The starting design is an antibody Fv that sits against a helix and neighboring loops and strands of its target, an FeS cluster biogenesis domain-containing protein from Carnobacteriaceae. All structures are predicted, and every shift in binding is computed from them rather than measured.

Target sequence: MYLTITESAQKKIETTCSRHPGQLVFYYESRIGCTCGNNGIFLLKIIQQNDPELDATISSSLGDLPVQGWSLPFLDDEMKLDYNETKSTLVLRSNSGLINDNLLILNDANQAVF

Starting design: VH: QVQLQESGPGLVKPSETLSLTCTVSGFSISVYFLHWVRQAPGKGLEWLGVIFGEDDPEYNTPFTSRLTISVDTSKNQFSLKLSSVTAADTAVYYCARMLFWALDHWGQGTLVTVSS VL: EIVLTQSPDFQSVTPKEKVTITCRASQSIGTSLHWYQQKPDQSPKLLIKHASTLESGIPSRFSGSGSGTDFTLTINSLEAEDAATYYCQQFSDYTLTFGQGTKLEIK

In silico complex, binder last:
């Protein structure tokens, strides 16, 4: 399982990390706050405290990223994180299609910082 | 493999400009924060400044009037110029790469002596 | 500006013993604290990133802990090759600071 991070996406991620202290992790956010369903989404988080749920890693072009091990079956073997210049969004795709066309970076308080 | 190498004159006269180049290999400098750090003999590490891509550099406050950091992406190099040097600027100068807030790769360092 | 203050400045240590050095930040930096080892006449080498994550290739006798303002580097069975100067580092708001260093010598 491998995540390619493009240079344009890396630049946006590095800029965000320089403004927000913490460790970058790959994260599956379960959205359980509405009656519309139990649909999760993959995003990035900048965490300032250890999270014992982050017990696995995804190999990437920037090194290994911590991730919840139980979330790995929701991903494909080859993935790409890119930056859409027109929409100013991070986009996660796999060979099977689009995973997240507006991938957020959250802080420890689950607030979007990108 | 990731490597950084400092080069430049080892001896500089007082009041002149210290000029160093860091040549990198194994990565693209356009997407990493790139730092200059120095260490006077017997002293600790002193951060000089940082550059990221084609953004304006950021400098440590004491050096804002004397320091210029620039990048040449076509040569995979970034450079340091420190003007109006004195003996206090005698140090080993390091270039370093930052990935996610840590300096994961350092050059070997080059000693620059400021002397008449 | 965030000031990092290390303690002690110097420590004479015996092989096989547990060694603890500390770094205190002037304001909270979460877990954004990194440790380096510098042997005589060598470049610094990254040991620990994000307070507690061991860099690849670093022996498991090294560990780090802490968050907020107080951080600790621990060497759990000192070896002679661990004689070096150790630095903590943070980076925030495009500004990097180092602690003043802690020198370990072997008795």
């Amino acid at each position: 399982m491998y995540l390619t991070i493009t240079e344009s996406a890396q630049k946006k991620i590095e800029t965000t990390c320089s403004r927000h202290p913490g460790q970058l992790v790959f994260y599956y956010e379960s959205r359980i706050g509405c009656t519309c369903g139990n649909n999760g989404i993959f995003l990035l988080k900048i965490i300032q405290q250890n999270d014992p749920e982050l017990d696995a890693t995804i190999s990437s072009s920037l090194g290994d990223l911590p991730v919840q091990g139980w979330s790995l079956p929701f991903l494909d073997d080859e993935m790409k994180l890119d930056y859409n210049e027109t929409k100013s969004t991070l986009v996660l795709r796999s060979n099977s299609g689009l995973i997240n066309d507006n991938l957020l970076i959250l802080n420890d308080a689950n607030q979007a910082v990108f | 493999q990731v490597q950084l190498q400092e080069s430049g004159p080892g001896l500089v006269k007082p009041s002149e400009t210290l000029s160093l180049t860091c040549t990198v290999s194994g990565f693209s400098i356009s997407v990493y924060f790139l730092h200059w750090v120095r260490q006077a003999p017997g002293k600790g590490l002193e951060w000089l400044g940082v550059i990221f891509g084609e953004d304006d550099p950021e400098y440590n406050t004491p050096f804002t009037s004397r320091l210029t950091i620039s990048v040449d992406t076509s040569k995979n190099q970034f450079s340091l110029k420190l003007s109006s040097v004195t003996a206090a600027d005698t140090a080993v100068y390091y270039c370093a790469r930052m990935l996610f807030w840590a300096l994961d790769h350092w050059g070997q360092g080059t000693l620059v002596t400021v002397s008449s | 500006e965030i000031v990092l203050t290390q303690s002690p400045d110097f420590q004479s240590v015996t092989p096989k013993e547990k060694v603890t050095i500390t770094c205190r930040a002037s304001q909270s930096i979460g877990t954004s604290l990194h440790w380096y080892q510098q042997k005589p006449d060598q470049s610094p080498k990254l040991l620990i990133k994000h307070a507690s994550t061991l860099e690849s290739g670093i022996p498991s006798r090294f560990s780090g802990s802490g968050s907020g303002t107080d951080f600790t580097l621990t060497i759990n069975s000192l070896e002679a090759e661990d004689a070096a100067t150790y630095y903590c580092q943070q980076f925030s708001d495009y500004t990097l600071t180092f602690g003043q260093g802690t020198k370990l010598e072997i008795k």

Residues are numbered sequentially along each chain; binder residues carry a VH or VL label, and unlabeled ones belong to the target. Along the helix, VH Val31 meets Gln10, VH Phe52 lies against Glu14, and VH Phe33 and VL Tyr94 touch Ser18. In CDR-H3, VH Phe100 reaches from Ile13, Glu14 and Cys17 across to Leu24 and Leu62, while VH Trp101 covers Cys17, Ser18, His20 and Pro21. Beyond the helix, VL Ser32 hydrogen-bonds to the Gly22 backbone and VL His50 rests on Gln23.

With VH W101L, computed binding goes up. The indole spreads over the helix end and the following loop, whereas leucine keeps only the Cys17 contact. Hydrogen bonds appear elsewhere, from the VH Phe100 backbone to Glu14 and between the backbones of VL Asp93 and Ser18, suggesting that the smaller side chain lets both loops settle against the helix. This mutant becomes the template, the best design so far, on which further changes are made.

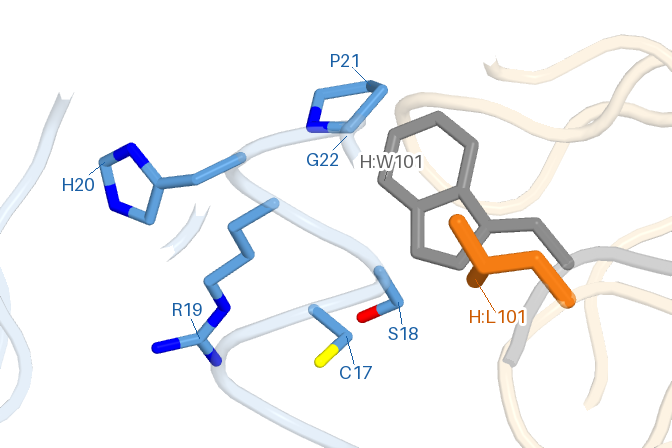
VH W101L beside target Cys17, Ser18, His20 and Pro21, with the old side chain in gray, the new one in orange and target residues in blue. In every panel, a dashed line is a polar contact in that particular model; the description keeps to bonds found in a majority of the models.

VH V31Y + VL D93Q is a far poorer predicted binder than the template. The tyrosine keeps valine's contact with Glu7 and its backbone hydrogen bond to Gln10, but its packing moves from Gln10 to Lys11. VL Gln93 loses the backbone bond to Ser18 and finds no steady partner. VH Phe33 gains Thr15 and VH Leu101 gains Pro21, yet VH Phe52 leaves Glu14 and VL Ser32 releases Gly22. The lost hydrogen bonds may explain the cost, which cannot be assigned to either change alone.

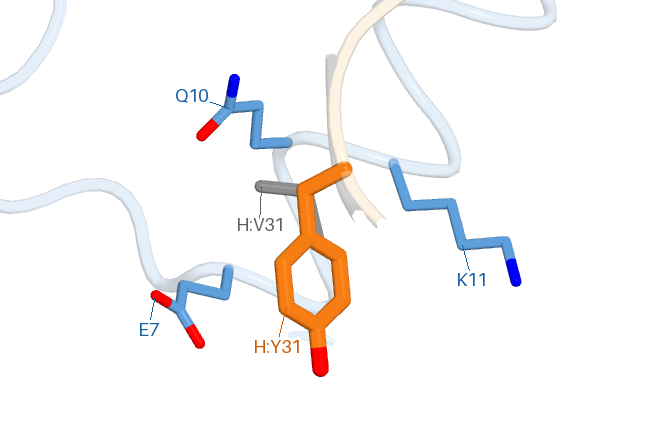
VH V31Y with target Glu7, Gln10 and Lys11.

VL G30L is computed to be strongly unfavorable. The template's glycine, in CDR-L1, only grazes Gln48, and the mutant cannot be placed on the target reliably, so its contacts offer no explanation. The loop may need glycine's small size or backbone freedom.

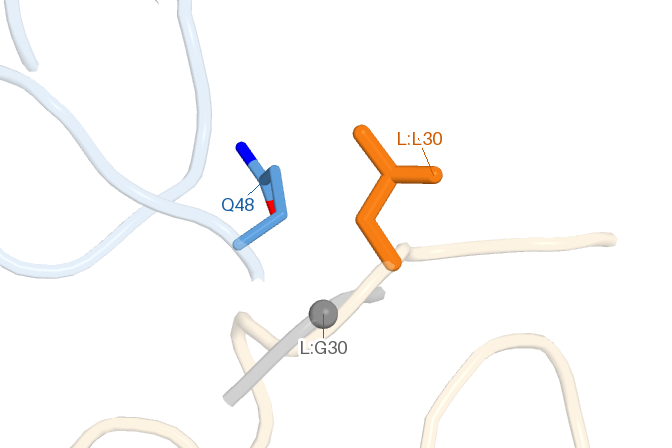
VL G30L near target Gln48.

For VH F100L, predicted affinity rises. Leucine preserves the backbone hydrogen bond to Glu14 and the packing against Leu24 and Leu62. The ring's packing on Glu14 disappears, as does that of VH Tyr32 on Gln10. A branched aliphatic side chain plausibly fits the target's leucines without pressing a ring against the charged glutamate. The template now carries VH W101L + VH F100L.

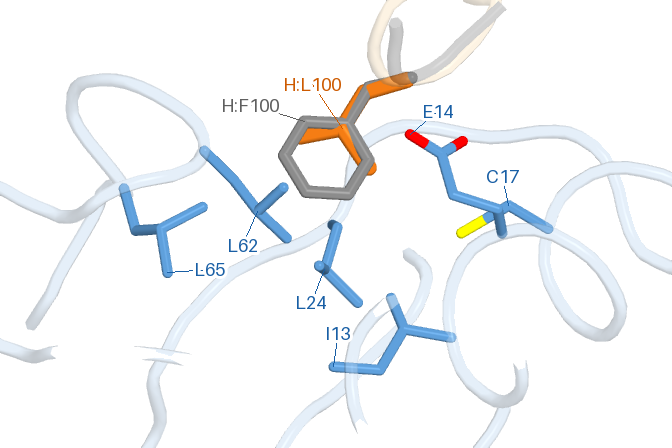
VH F100L among target Ile13, Glu14, Cys17, Leu24 and Leu62.

VL T31G leaves computed binding about where it is. Threonine lies against Gln49 in a target loop, while glycine instead makes a hydrogen bond between its backbone and that of Gln48. One interaction seems to offset the other, and the template keeps threonine.

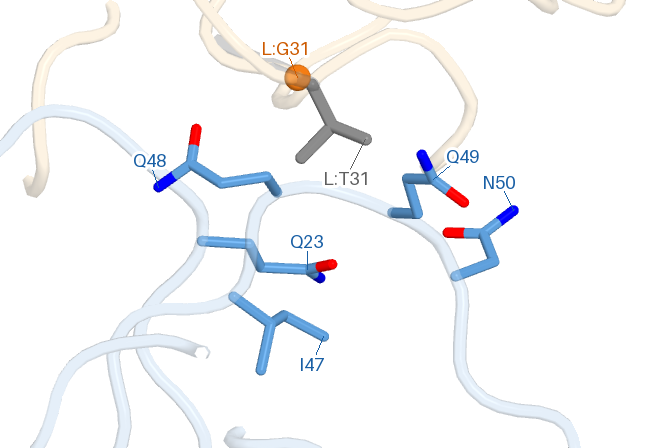
VL T31G with target Gln23, Ile47, Gln48 and Gln49.

VH stays fixed in the CDR-L2 mutant VL H50Y, whose predicted affinity is essentially unchanged. Tyrosine rests on Gln23 as histidine does and also reaches Gly22. Either ring appears adequate for this surface, and the change is not kept.

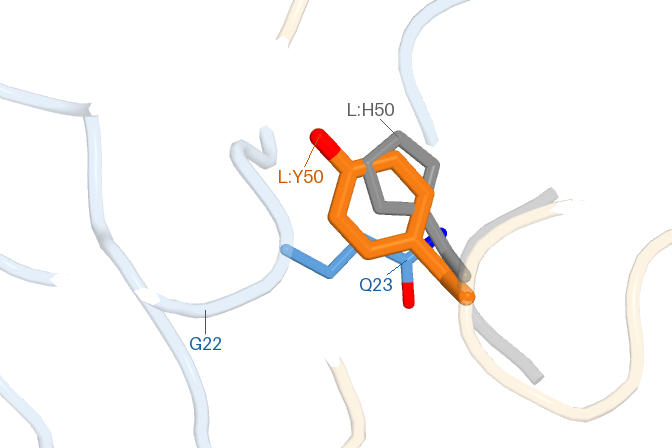
VL H50Y beside target Gly22 and Gln23.

VH Y32H is computed to be roughly neutral. Both the old and the new ring merely brush Gln10, so this CDR-H1 side chain probably contributes little to the template's interface. Tyrosine stays.

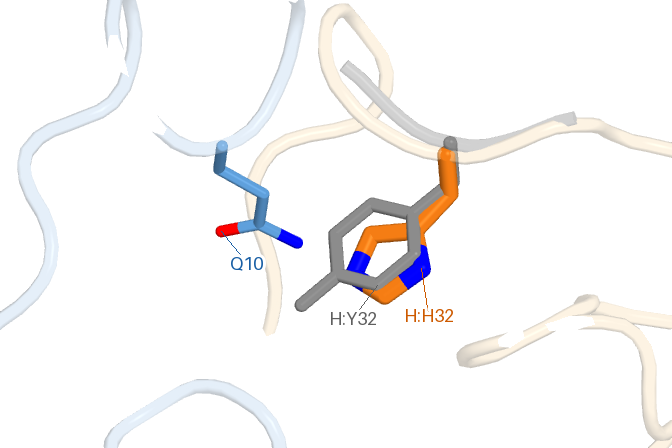
VH Y32H near target Gln10.

With VL T31L + VL S32F, predicted affinity falls. Leucine extends threonine's contact with Gln49 to Ile47 and Gln48. Phenylalanine still touches Pro21, but it lacks the serine hydroxyl, and the hydrogen bond to the Gly22 backbone is lost. That loss may outweigh the wider packing, although the paired changes cannot be separated. Neither is carried forward.

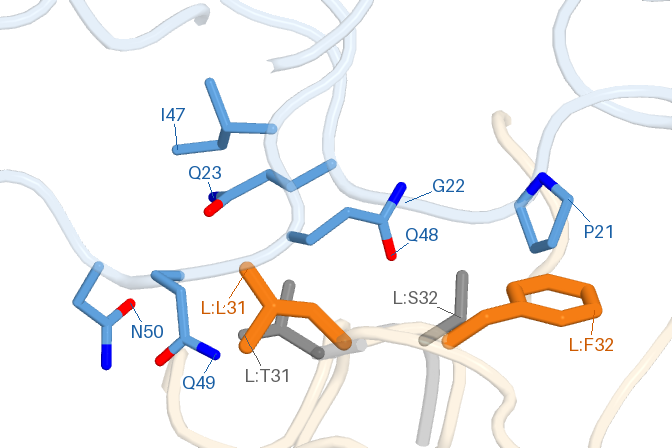
VL T31L + VL S32F with target Pro21, Gly22, Ile47, Gln48 and Gln49.

VL D93I, in CDR-L3, makes a poorer predicted binder. Aspartate's backbone bonds to that of Ser18 near the helix end, whereas isoleucine holds no lasting contact, much like the earlier glutamine. Since the bond involves only main-chain atoms, the side chain presumably acts by shaping or positioning the loop.

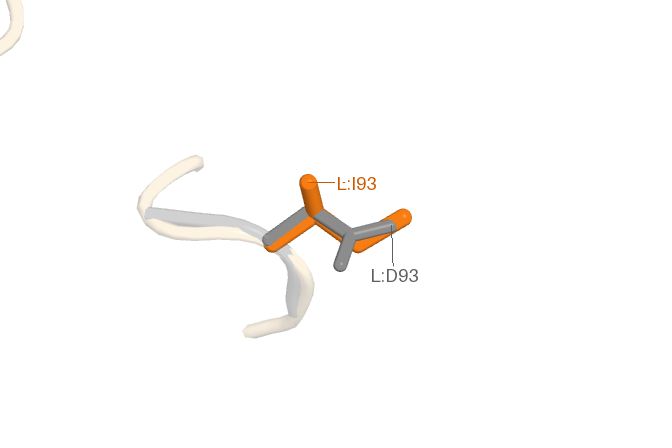
VL D93I, with the old binder laid onto the new pose and no target residue close enough to draw.

VH F52V has little effect on computed binding. The CDR-H2 phenylalanine lies across Lys11 and Glu14, while the shorter valine scarcely reaches Lys11. Meanwhile VH Asp55 forms a salt bridge with Lys11 and VH Phe33 picks up Thr15, which may compensate on this polar stretch of helix. The template retains phenylalanine.

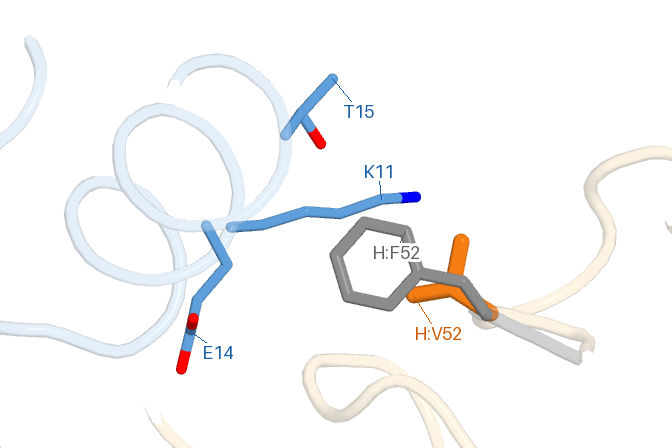
VH F52V with target Lys11, Glu14 and Thr15.

For VH L101Y, computed binding goes down sharply. In the current template, leucine sits against Cys17 and Pro21. Tyrosine instead contacts Leu62 and Gly63 and hydrogen-bonds to the Asp64 backbone, with the binder in a different pose. Taken with the tryptophan of the starting design, this suggests that the site at the helix end suits leucine better than a large aromatic ring.

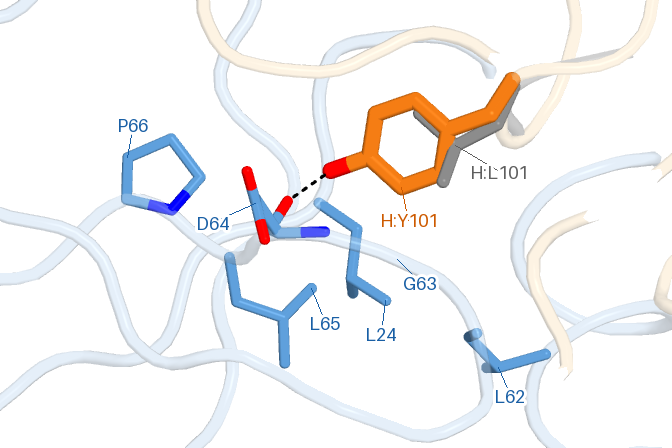
VH L101Y near target Leu62, Gly63 and Asp64, with the old binder laid onto the new pose.

VL S92Y gives about the same predicted affinity as the template. Serine touches Pro21, and tyrosine keeps that contact while adding Arg19. There is evidently room for a ring, but filling it brings no clear computed benefit, and the change is not adopted.

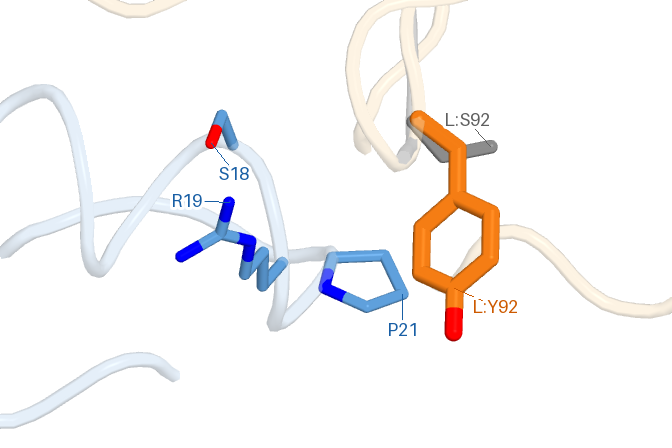
VL S92Y beside target Ser18, Arg19 and Pro21.

With VL D93N, computed binding holds level. Asparagine, close to aspartate in shape but uncharged, preserves the backbone bond to Ser18 that the glutamine and isoleucine mutants lose. A short polar side chain therefore seems to matter more here than negative charge. Aspartate remains in the template.

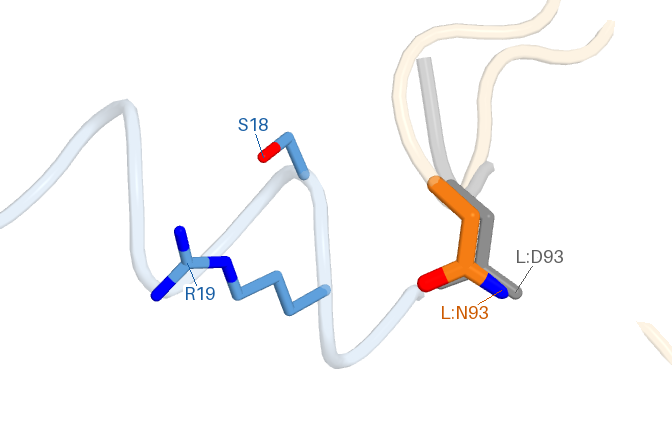
VL D93N with target Ser18 and Arg19.

For VL G30M, predicted affinity is lower. Glycine's glancing contact with Gln48 gives way to a methionine that finds no stable partner. Both flexible methionine and branched leucine fare worse than glycine, consistent with a loop position that accommodates bulk poorly.

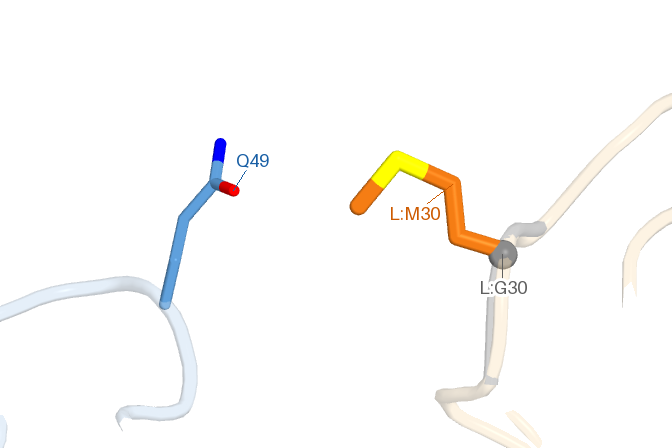
VL G30M near target Gln49, with the old binder laid onto the new pose.

VL T31I + VL S92V is a better predicted binder. Where threonine packs only against Gln49, isoleucine also reaches Gln23, Ile47 and Gln48. Valine keeps serine's contact with Pro21, offering the proline ring a more nonpolar neighbor, and VL Thr53 gains a hydrogen bond to Gln23. Unlike the earlier leucine mutant, this one widens the packing with VL Ser32 left in place. Better nonpolar contact is a plausible cause, though neither change can be credited alone. Both enter the template.

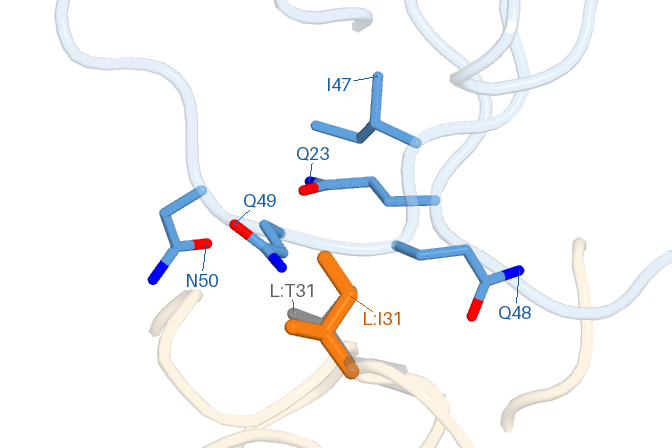
VL T31I with target Gln23, Ile47, Gln48 and Gln49.

The best design overall is thus VH F100L + VH W101L + VL T31I + VL S92V. Its predicted affinity is far higher than that of the starting design, and its interface is modelled with confidence.

Final design: VH: QVQLQESGPGLVKPSETLSLTCTVSGFSISVYFLHWVRQAPGKGLEWLGVIFGEDDPEYNTPFTSRLTISVDTSKNQFSLKLSSVTAADTAVYYCARMLLLALDHWGQGTLVTVSS VL: EIVLTQSPDFQSVTPKEKVTITCRASQSIGISLHWYQQKPDQSPKLLIKHASTLESGIPSRFSGSGSGTDFTLTINSLEAEDAATYYCQQFVDYTLTFGQGTKLEIK

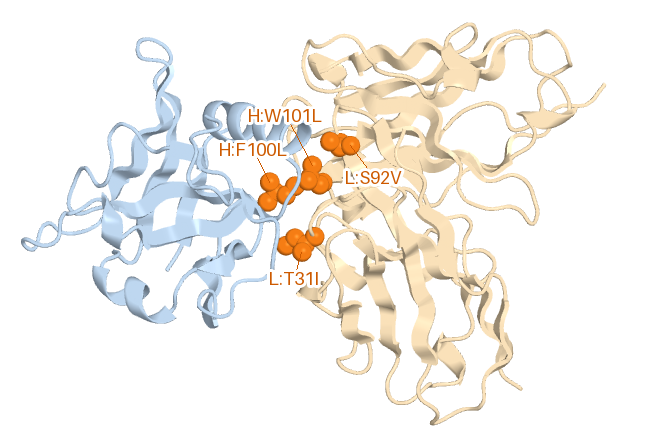
The final complex, with the target in pale blue, the binder in pale orange and side chains that differ from the start as orange spheres.

Against this target, the predictions favor medium-sized aliphatic side chains in CDR-H3: VH Leu100 on the hydrophobic patch of Leu24 and Leu62, and VH Leu101 against Cys17 and Pro21. They also favor, as a pair, VL Ile31 spanning Gln23 and the Ile47 to Gln49 segment, and VL Val92 on Pro21. Hydrogen bonds frame this packing, from the VH Val31 and VH Leu100 backbones to Gln10 and Glu14, from VL Ser32 to Gly22, and from VL Thr53 to Gln23. VL position 93 does best with a short polar residue that preserves the backbone bond to Ser18, and in the final design its aspartate also forms a salt bridge with Arg19.

VH positions 32 and 52 and VL position 50 tolerate the changes tried without gaining from them. The predictions disfavor aromatic rings at VH positions 100 and 101, bulk in place of VL Gly30, and mutants that give up the hydrogen bonds to Ser18 or Gly22, even when they add packing elsewhere.